# Mutating an antibody Fv against the SCART1 SRCR domain

The target is the SRCR domain of human scavenger receptor cysteine-rich domain-containing protein SCART1.

Target sequence: LRLREGQSRCDGRVEVSLDGVWGRVLDDAWDLRGAGVVCRQLGCRGAQQAYDAPAPSRGSVQVALSRVRCLGTETRLTQCNVSATLQEPAGTSRDAGVVCS

Starting Fv, with VH and VL each numbered sequentially: VH: QVQLVQSGSELKKPGASVKVSCKASGYNFTDHAIHWVRQAPGQGLEWMGWILHEFNLPTYADDFKGRFVFSLDTSVSTAYLQISSLKAEDTAVYYCARRDTDALALDYWGQGTLVTVSS VL: DIVMTQSPLSLPVTPGEPASISCKSSQSVFYSEKNKDFLAWYLQKPGQSPQLLIYWASDRLSGVPDRFSGSGSGTDFTLKISRVEAEDVGVYYCKQGGLTSAFGQGTKLEIK

A model of the two together, with the target as the first chain:
């Protein structure tokens, strides 16, 4: 788990590593509960913001997780109710972003 | 020494189910993903997807979402492929393979399990 | 999805002669985290399971003879065998290694 294109280690666009490969997290209803799980998993403070980040323009950009639904109490993002997707959803594709405290 | 040993061949009728096993040894089973690969008679290799213990959700290639289910039993270091509602087109050799954490490639393969579906 | 296209699909070769197999991907397979192309080559000998030969486009797996070499970048890749031996007979597959993965169609190398 890491944050990209942010001002610090504790803000930016969410990526996860699955089977050794980094990929994006896409969610059309990304919220503070998921952001809170991300921030805690990274050893940052709680989430201040959950936002829609633009898709990256280069590098490894395949989608790893979609439709992430967290209770907010999980210790790892992969413990939330997630869909693993191997292709971008049709229509508006929005990367999960966070700002941690 | 890393080794993947698969269960023996299966002969099934259309509509039945089959469960192929892949027993791993010689390494820490939970540290490496198991990939599944299909090869229909006379055809090339088809990547089916993968499963890793750390994740609660296996990953399937699009053509294998549905009747194909990957699972693990870490107590016996064994991966499983279950196919339900078997069709004649499911006749193939099914391989399991380990993904190496440095090469990120399939470095050890099982011997294959032939599943034959005929009426 | 990334489509992997191999050519030729059948490659008859005289023993001792070189062989060259092409693999093209529909999209770049460059993996920025490793600064390498995420491309592997596999050989399936008659009656056997596939075996890994090359990973990261050009890195040879330990135990693979040095007559095998991989090259290329981005979308265009080549596997070369400098001097084909009888034991090299089989079907060669390229595969990209991302979260979505696909094999090429295979290239059958035969002794003529």
């Amino acid at each position: 788990l890491r944050l990209r294109e942010g001002q610090s280690r504790c803000d930016g666009r969410v990526e996860v590593s699955l089977d050794g490969v980094w990929g994006r997290v896409l969610d059309d209803a990304w919220d503070l509960r998921g952001a809170g799980v991300v921030c805690r998993q990274l050893g940052c403070r709680g989430a201040q913001q959950a936002y829609d980040a633009p898709a990256p323009s280069r590098g490894s950009v395949q989608v790893a997780l979609s439709r992430v639904r967290c209770l907010g109490t999980e210790t790892r993002l992969t413990q939330c109710n997630v869909s693993a997707t191997l292709q971008e959803p049709a229509g508006t594709s929005r990367d999960a972003g966070v700002v941690c405290s | 020494q890393v080794q993947l040993v698969q269960s023996g061949s299966e002969l099934k009728k259309p509509g039945a189910s089959v469960k192929v096993s892949c027993k791993a040894s010689g390494y820490n089973f939970t540290d490496h993903a198991i990939h599944w690969v299909r090869q229909a008679p006379g055809q090339g290799l088809e990547w089916m997807g993968w499963i890793l213990h750390e994740f609660n959700l296996p990953t399937y290639a699009d053509d294998f979402k549905g009747r194909f289910v990957f699972s693990l039993d870490t107590s016996v270091s064994t991966a499983y492929l279950q196919i339900s509602s078997l069709k004649a087109e499911d006749t193939a050799v099914y391989y399991c393979a380990r993904r190496d954490t440095d090469a990120l490639a399939l470095d050890y393969w099982g011997q294959g399990t032939l599943v034959t579906v005929s009426s | 999805d990334i489509v992997m296209t191999q050519s030729p699909l059948s490659l008859p070769v005289t023993p001792g002669e070189p062989a060259s197999i092409s693999c093209k991907s529909s999209q770049s397979v460059f993996y920025s985290e490793k600064n390498k192309d995420f491309l592997a080559w596999y050989l399936q000998k008659p009656g056997q399971s596939p075996q890994l030969l090359i990973y990261w486009a050009s890195d040879r797996l330990s135990g693979v003879p040095d007559r095998f070499s991989g090259s290329g970048s981005g979308t265009d890749f080549t596997l070369k065998i400098s001097r084909v031996e009888a034991e090299d007979v089989g079907v060669y597959y390229c595969k990209q290694g991302g979260l979505t993965s696909a094999f090429g169609q295979g290239t059958k190398l035969e002794i003529k």

Nothing here was measured in a lab: both the structures and the effect of each mutation are computer predictions.

1. The first candidate pairs VH L57Y with VL Y31V and comes out far behind the starting design, our initial incumbent, with no reliable predicted pose. VH Leu57 in CDR-H2 normally rests against target Val82, Ser83 and Ala84, while VL Tyr31 in CDR-L1 touches target Val21 and hydrogen-bonds to the Trp22 backbone. Valine cannot make that bond, and tyrosine may be too bulky at VH 57, but either mutation could be responsible.

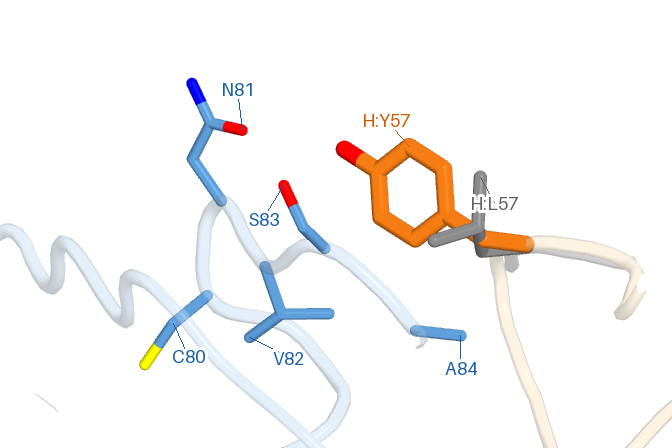
VH L57Y overlaid on the earlier pose near target Val82, Ser83 and Ala84, with the old side chain in gray, the new one in orange and the target in blue. Throughout, dashed lines are the polar contacts of just the one model drawn; a bond that most other predictions lack is treated as absent in the text.

2. With VH R99K and VL L99S, the modelled interface deteriorates sharply and no dependable pose remains. In the incumbent, VH Arg99 in CDR-H3 forms a salt bridge with target Asp19 and hydrogen-bonds to its backbone. VL Leu99 in CDR-L3 nestles among target Leu18, Val21, Gln62 and Ala64. Lysine keeps the charge but lacks arginine's forked hydrogen-bonding head, and serine offers little nonpolar surface, so both contacts plausibly suffer.

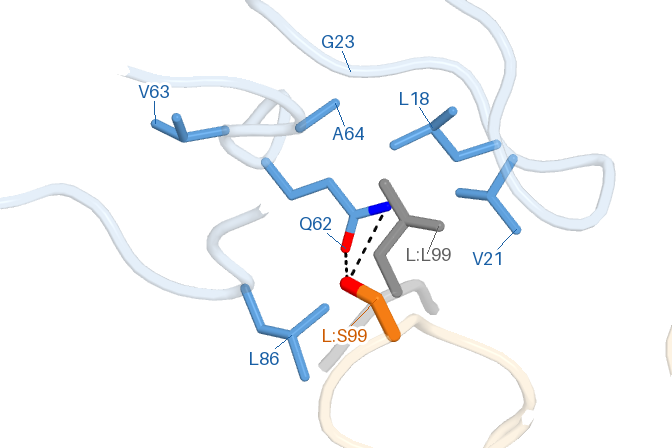
VL L99S beside target Leu18, Val21, Gln62 and Ala64.

3. Combining VH N56Y, VL S32Q and VL L99R gives a much poorer predicted binder, which cannot be placed with confidence. VH Asn56 and VL Ser32 have no consistent target contact to lose. That makes VL 99 the natural suspect, since arginine brings a charge to a largely nonpolar patch, though the mutation is not tested alone.

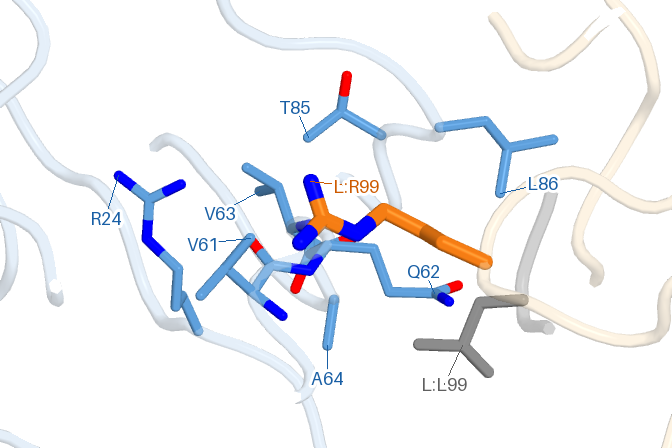
VL L99R laid onto the earlier pose near target Arg24, Gln62, Ala64 and Leu86.

4. VL V29I leaves the prediction about level. Neither valine nor the slightly larger isoleucine engages the target from this CDR-L1 position. VH Ala33 loses its contact with target Asp19, at no apparent cost, and the starting design stays.

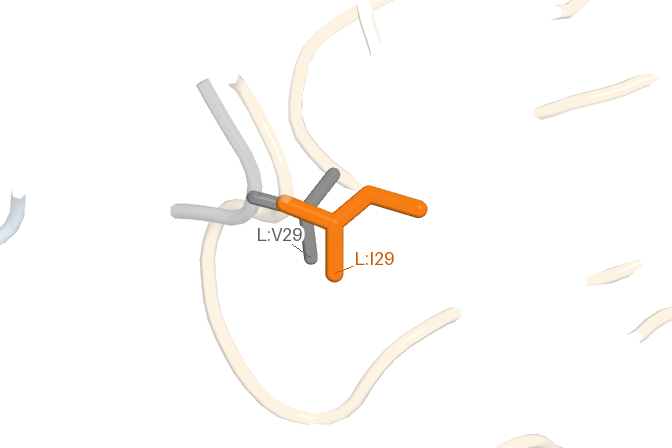
VL V29I, with no target residue close enough to draw.

5. A candidate carrying VH T59E, VH L104K and VL Y31F is expected to be a far weaker binder, and its position on the target becomes uncertain. VH Thr59 lies against target Leu86 and VH Leu104 against target Gly20, so charges now replace neutral side chains at both contacts. Phenylalanine keeps the ring at VL 31 but drops the hydroxyl, the likely partner of the target's Trp22 backbone. Any of these could contribute.

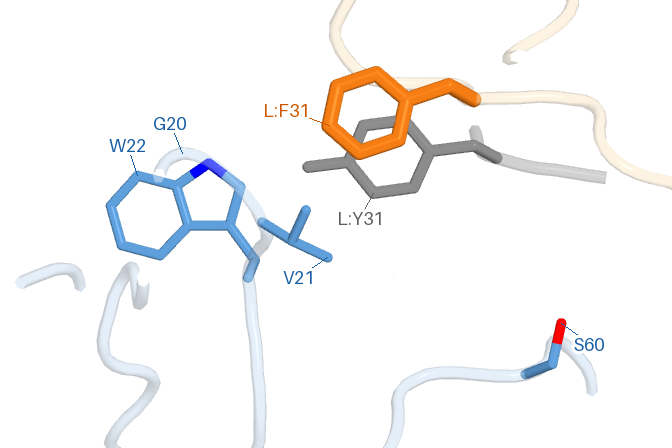
VL Y31F beside target Gly20, Val21, Trp22 and Ser60.

6. VH R99Y together with VL G97Y falls far behind in the prediction, again without a credible pose. Tyrosine cannot replace the salt bridge from VH Arg99 to target Asp19. VL Gly97 only grazes target Val21, and a large ring there may not have room.

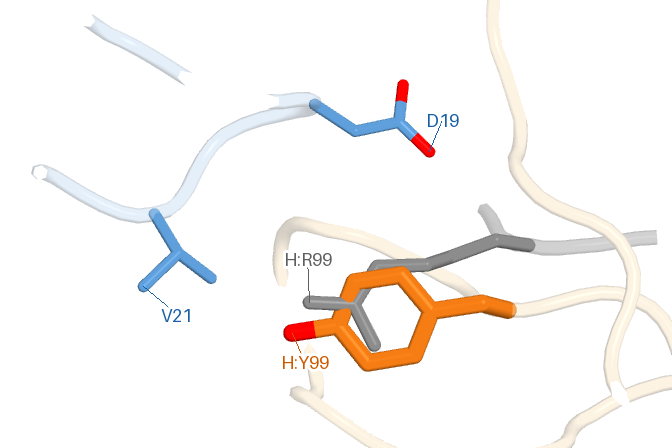
VH R99Y beside target Asp19 and Val21.

7. With VH A103L and VL F38M, the modelled interface improves, and this candidate becomes the incumbent. VH 103 has no lasting target contact as either alanine or leucine. VL Phe38 leaned on target Val21, whereas methionine just brushes Gln62. Elsewhere, VH Phe55 gains target Leu65 and VH Thr101 gains Asp19 and Gly20, while VH Trp50 loses Leu18 and Asp19, and VH Ala33 trades packing against Asp19 for a backbone hydrogen bond. The benefit may come from the loops settling differently, and neither mutation can claim it alone.

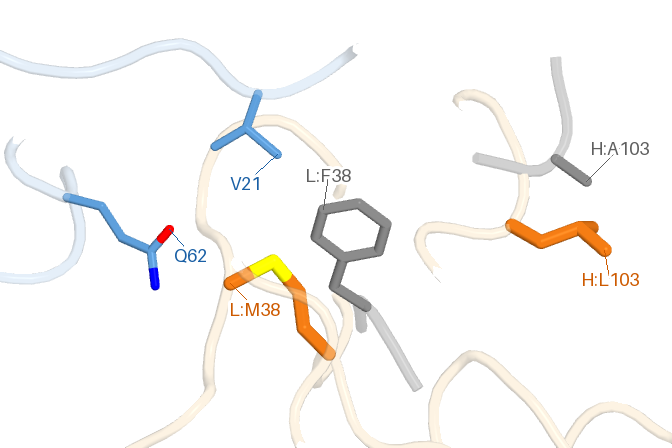
VL F38M and VH A103L, with target Val21 and Gln62.

8. VH H32Y plus VH A33Y, both in CDR-H1, is predicted to bind more weakly than the new incumbent. The faint touch of VH His32 on target Asp19 disappears. VH Tyr33 reaches target Leu18 and Asp19 and hydrogen-bonds to the Asp19 backbone, but VH Leu52 and Thr101 lose Asp19, and VH Thr59 loses target Leu86. The added bulk may displace neighbours that were already doing useful work.

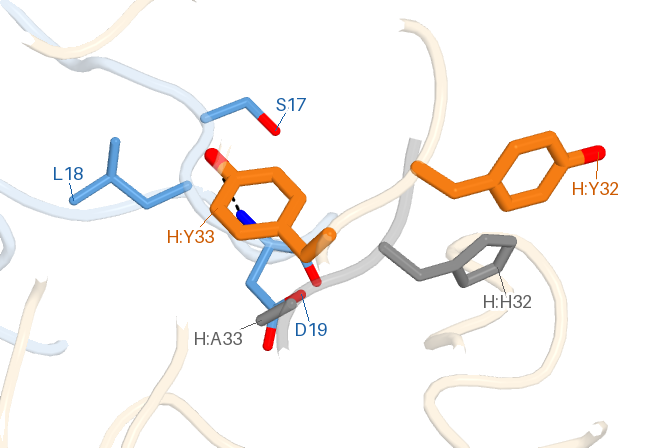
VH A33Y and VH H32Y beside target Ser17, Leu18 and Asp19.

9. Next come VH A33R, VH F55V and VL E33L, and the modelled interface deteriorates so badly that no pose can be trusted. Arginine is a big replacement for VH Ala33, whose backbone bonds to target Asp19. Valine probably cannot span target Leu18, Leu65, Thr78 and Ala84 as VH Phe55 does. Leucine cannot keep the salt bridge from VL Glu33 to target Arg2. Their separate costs are unknown.

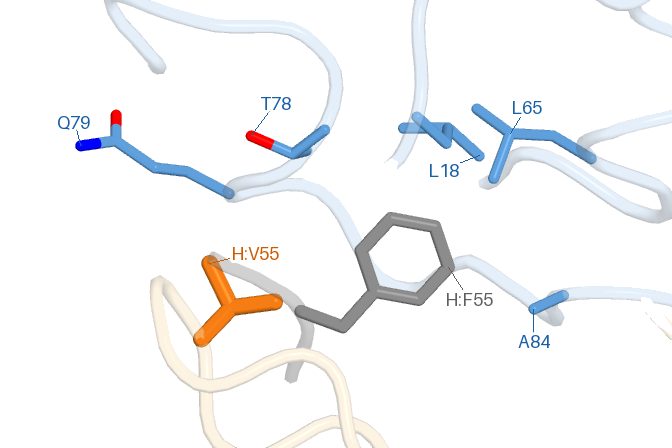
VH F55V overlaid on the earlier pose near target Leu18, Leu65, Thr78 and Ala84.

10. VH D107L on its own yields a better predicted binder and is carried forward. This CDR-H3 position makes no sustained target contact before or after, so the effect is presumably indirect, perhaps through the loop's shape or the removal of a negative charge. VH Trp50 and Leu52 pick up target Leu18, and VH Ala33 packs against Asp19 again. Meanwhile VH Leu52 and Thr101 leave Asp19, and VH Arg99 loses its hydrogen bond to that residue's backbone.

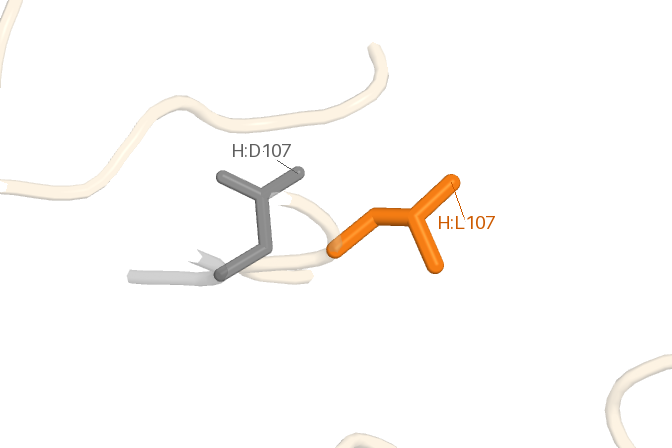
VH D107L, with no target residue near enough to show.

11. The combination of VH E54R, VH L104I and VL E33L comes out behind in the prediction. VH Arg54 makes a backbone hydrogen bond with target Thr78, which the glutamate rested against, but puts a positive charge near target Arg76. VL Leu33 retains target Trp22 and forfeits the salt bridge to Arg2. VH Ile104 keeps target Val21 but not Gly20. VH Leu52 also loses target Leu18, and VL Thr100 its backbone bond to Gln62. Poorer charge matching is a reasonable, unproven explanation.

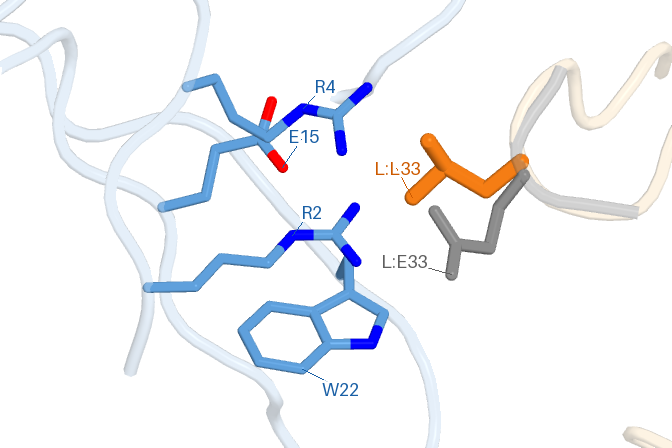
VL E33L beside target Arg2, Arg4, Glu15 and Trp22.

12. VL V29I, now on the updated incumbent, again makes no real difference to the prediction and is not kept. The residue still sits away from the target. VH Glu54 regains a salt bridge to target Arg76, present in the starting design, while VH Leu52 slips off target Leu18.

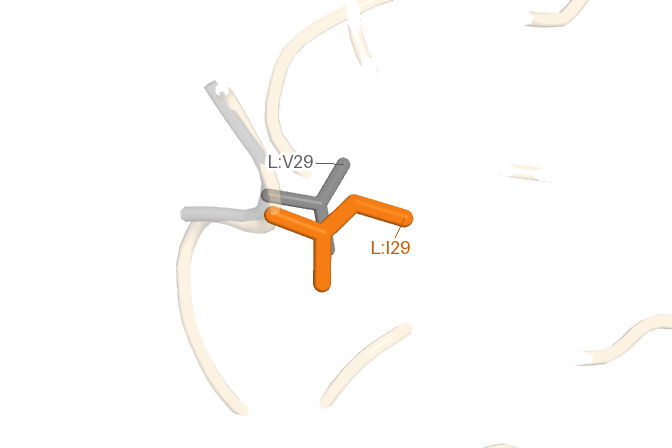
VL V29I, shown without target residues because none is nearby.

13. Introducing VH L52W and VH T101R leaves predicted binding roughly unchanged, so the incumbent holds. Tryptophan meets target Leu18 just as leucine did, and arginine only skims target Gly20, where threonine packed. VH Glu54 bridges to target Arg76 and swaps packing against Thr78 for a backbone hydrogen bond, and VH Phe55 adds target Ala84. The larger side chains seem tolerated but find no new partners themselves.

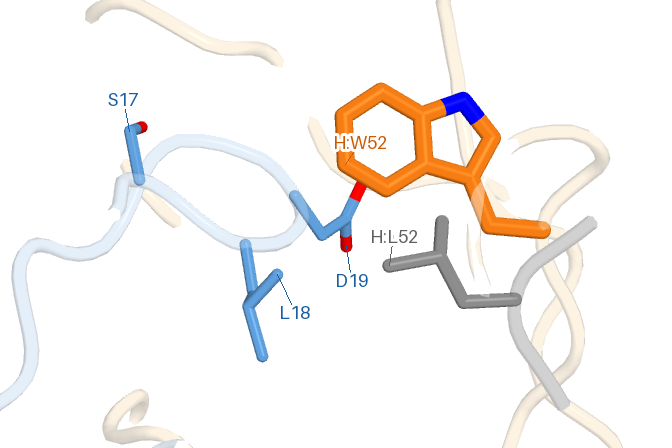
VH L52W beside target Ser17, Leu18 and Asp19.

14. VH L52I alone is about even with the incumbent in the prediction and is not adopted. Moving the side chain's branch point shifts its contact from target Leu18 to Asp19. This CDR-H2 position appears to accept several hydrophobic shapes.

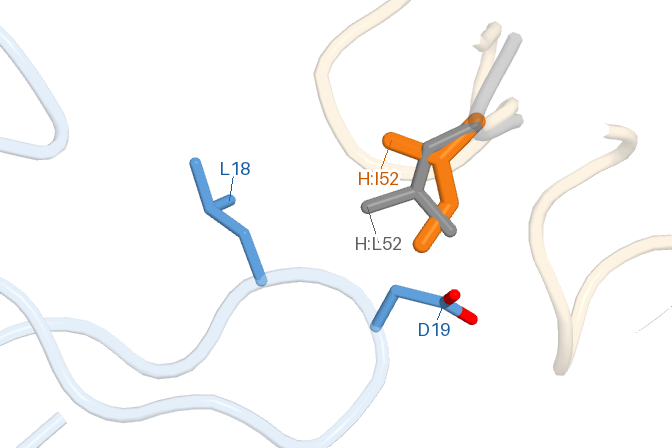
VH L52I beside target Leu18 and Asp19.

15. When VH L52I is joined by VH P58A and VL G97N, the candidate is predicted to bind more tightly and takes over as incumbent. VH Ile52 again meets target Asp19, VH 58 stays off the target, and VL Asn97 grazes Val21 as glycine did. VH Thr101 loses target Gly20 and VH Leu104 loses Val21, so the contacts do not explain the gain. Since VH L52I alone was neutral, one or both of its companions seem necessary, perhaps because replacing proline or glycine changes the backbone shapes a loop favors.

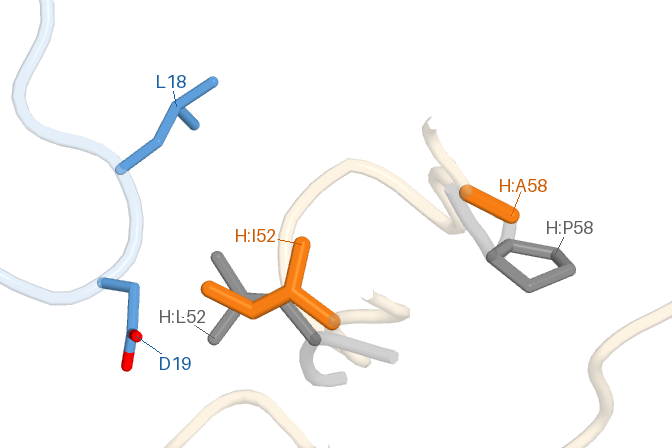
VH L52I and VH P58A, with target Leu18 and Asp19.

16. After VH F55Y, the modelled interface is about as good as before, and phenylalanine stays. Tyrosine preserves the contacts with target Leu18, Leu65, Leu77, Thr78 and Val82 and also reaches Val16. The shared ring probably does the work on this mostly hydrophobic surface, with little benefit from the hydroxyl.

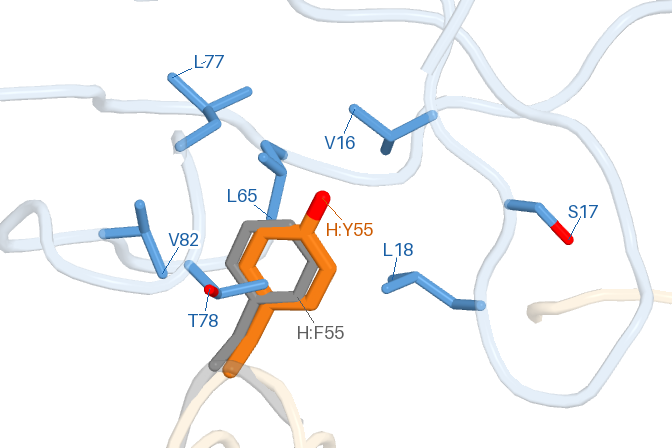
VH F55Y among target Val16, Leu18, Leu65, Leu77, Thr78 and Val82.

17. VL L99M is expected to bind about as well as the incumbent and does not replace it. Methionine keeps target Leu18, Val21, Gln62 and Ala64, preserves the backbone hydrogen bond to Gln62 and extends to Trp22, while VH Leu104 recovers target Val21. Set beside the serine and arginine candidates, which carried other mutations too, this suggests the site suits a sizeable nonpolar side chain.

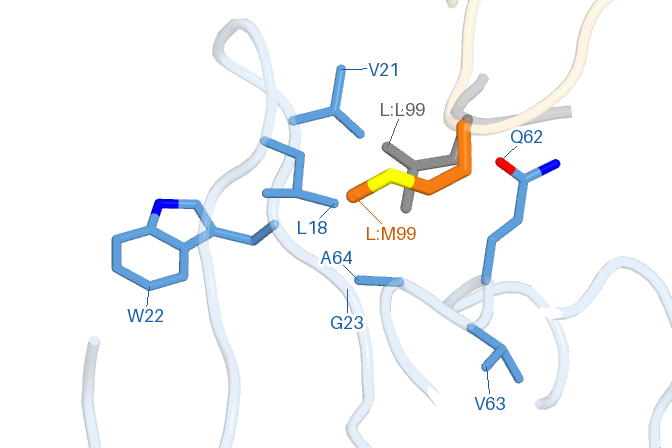
VL L99M among target Leu18, Val21, Trp22, Gln62 and Ala64.

The best design overall is candidate 15, which carries VH L52I, P58A, A103L and D107L, plus VL F38M and G97N. It is a far better predicted binder than the start, although confidence in its modelled interface is only moderate.

Final sequence: VH: QVQLVQSGSELKKPGASVKVSCKASGYNFTDHAIHWVRQAPGQGLEWMGWIIHEFNLATYADDFKGRFVFSLDTSVSTAYLQISSLKAEDTAVYYCARRDTDLLALLYWGQGTLVTVSS VL: DIVMTQSPLSLPVTPGEPASISCKSSQSVFYSEKNKDMLAWYLQKPGQSPQLLIYWASDRLSGVPDRFSGSGSGTDFTLKISRVEAEDVGVYYCKQNGLTSAFGQGTKLEIK

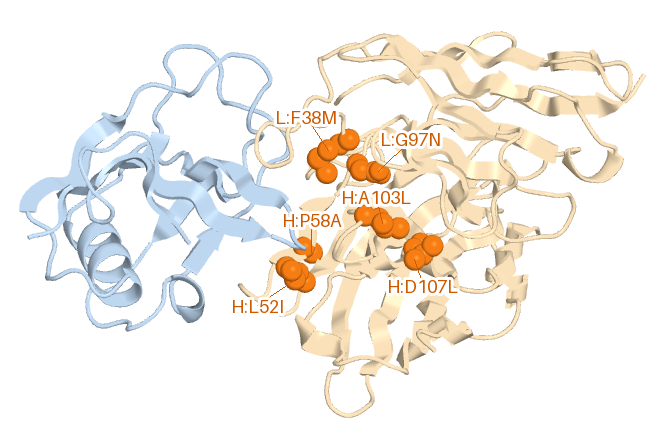
The final complex, with the target in pale blue, the Fv in pale orange and the side chains that differ from the start as orange spheres.

So what does this target want? The predictions favor a binder that surrounds target Asp19, with VH Arg99 supplying a salt bridge, VH His35 a hydrogen bond, and a small VH Ala33 fitting in beside VH Ile52. Around target Leu18 they favor hydrophobic side chains: VH Trp50, phenylalanine or tyrosine at VH 55, and leucine or methionine at VL 99. VL Tyr31 offers a ring and hydroxyl to target Val21 and Trp22, and VL Glu33 matches target Arg2. Uncharged VH Leu57, Thr59 and Leu104 cover target Ala84, Leu86 and Gly20 respectively, while VL Thr100 and VH Asp62 hydrogen-bond to target Gln62 and Gln87.

The predictions argue against putting charges on the nonpolar contacts, shrinking VH 55 or VL 99, enlarging VH 33, replacing VH Arg99 or VL Tyr31, and facing the target's arginines with a positive charge or without an acidic partner. These cautions all rest on combined mutations. The modelled gains come from keeping the main contact residues and varying those around them, and the only gain traced to a single mutation, VH D107L, lies outside the contact surface.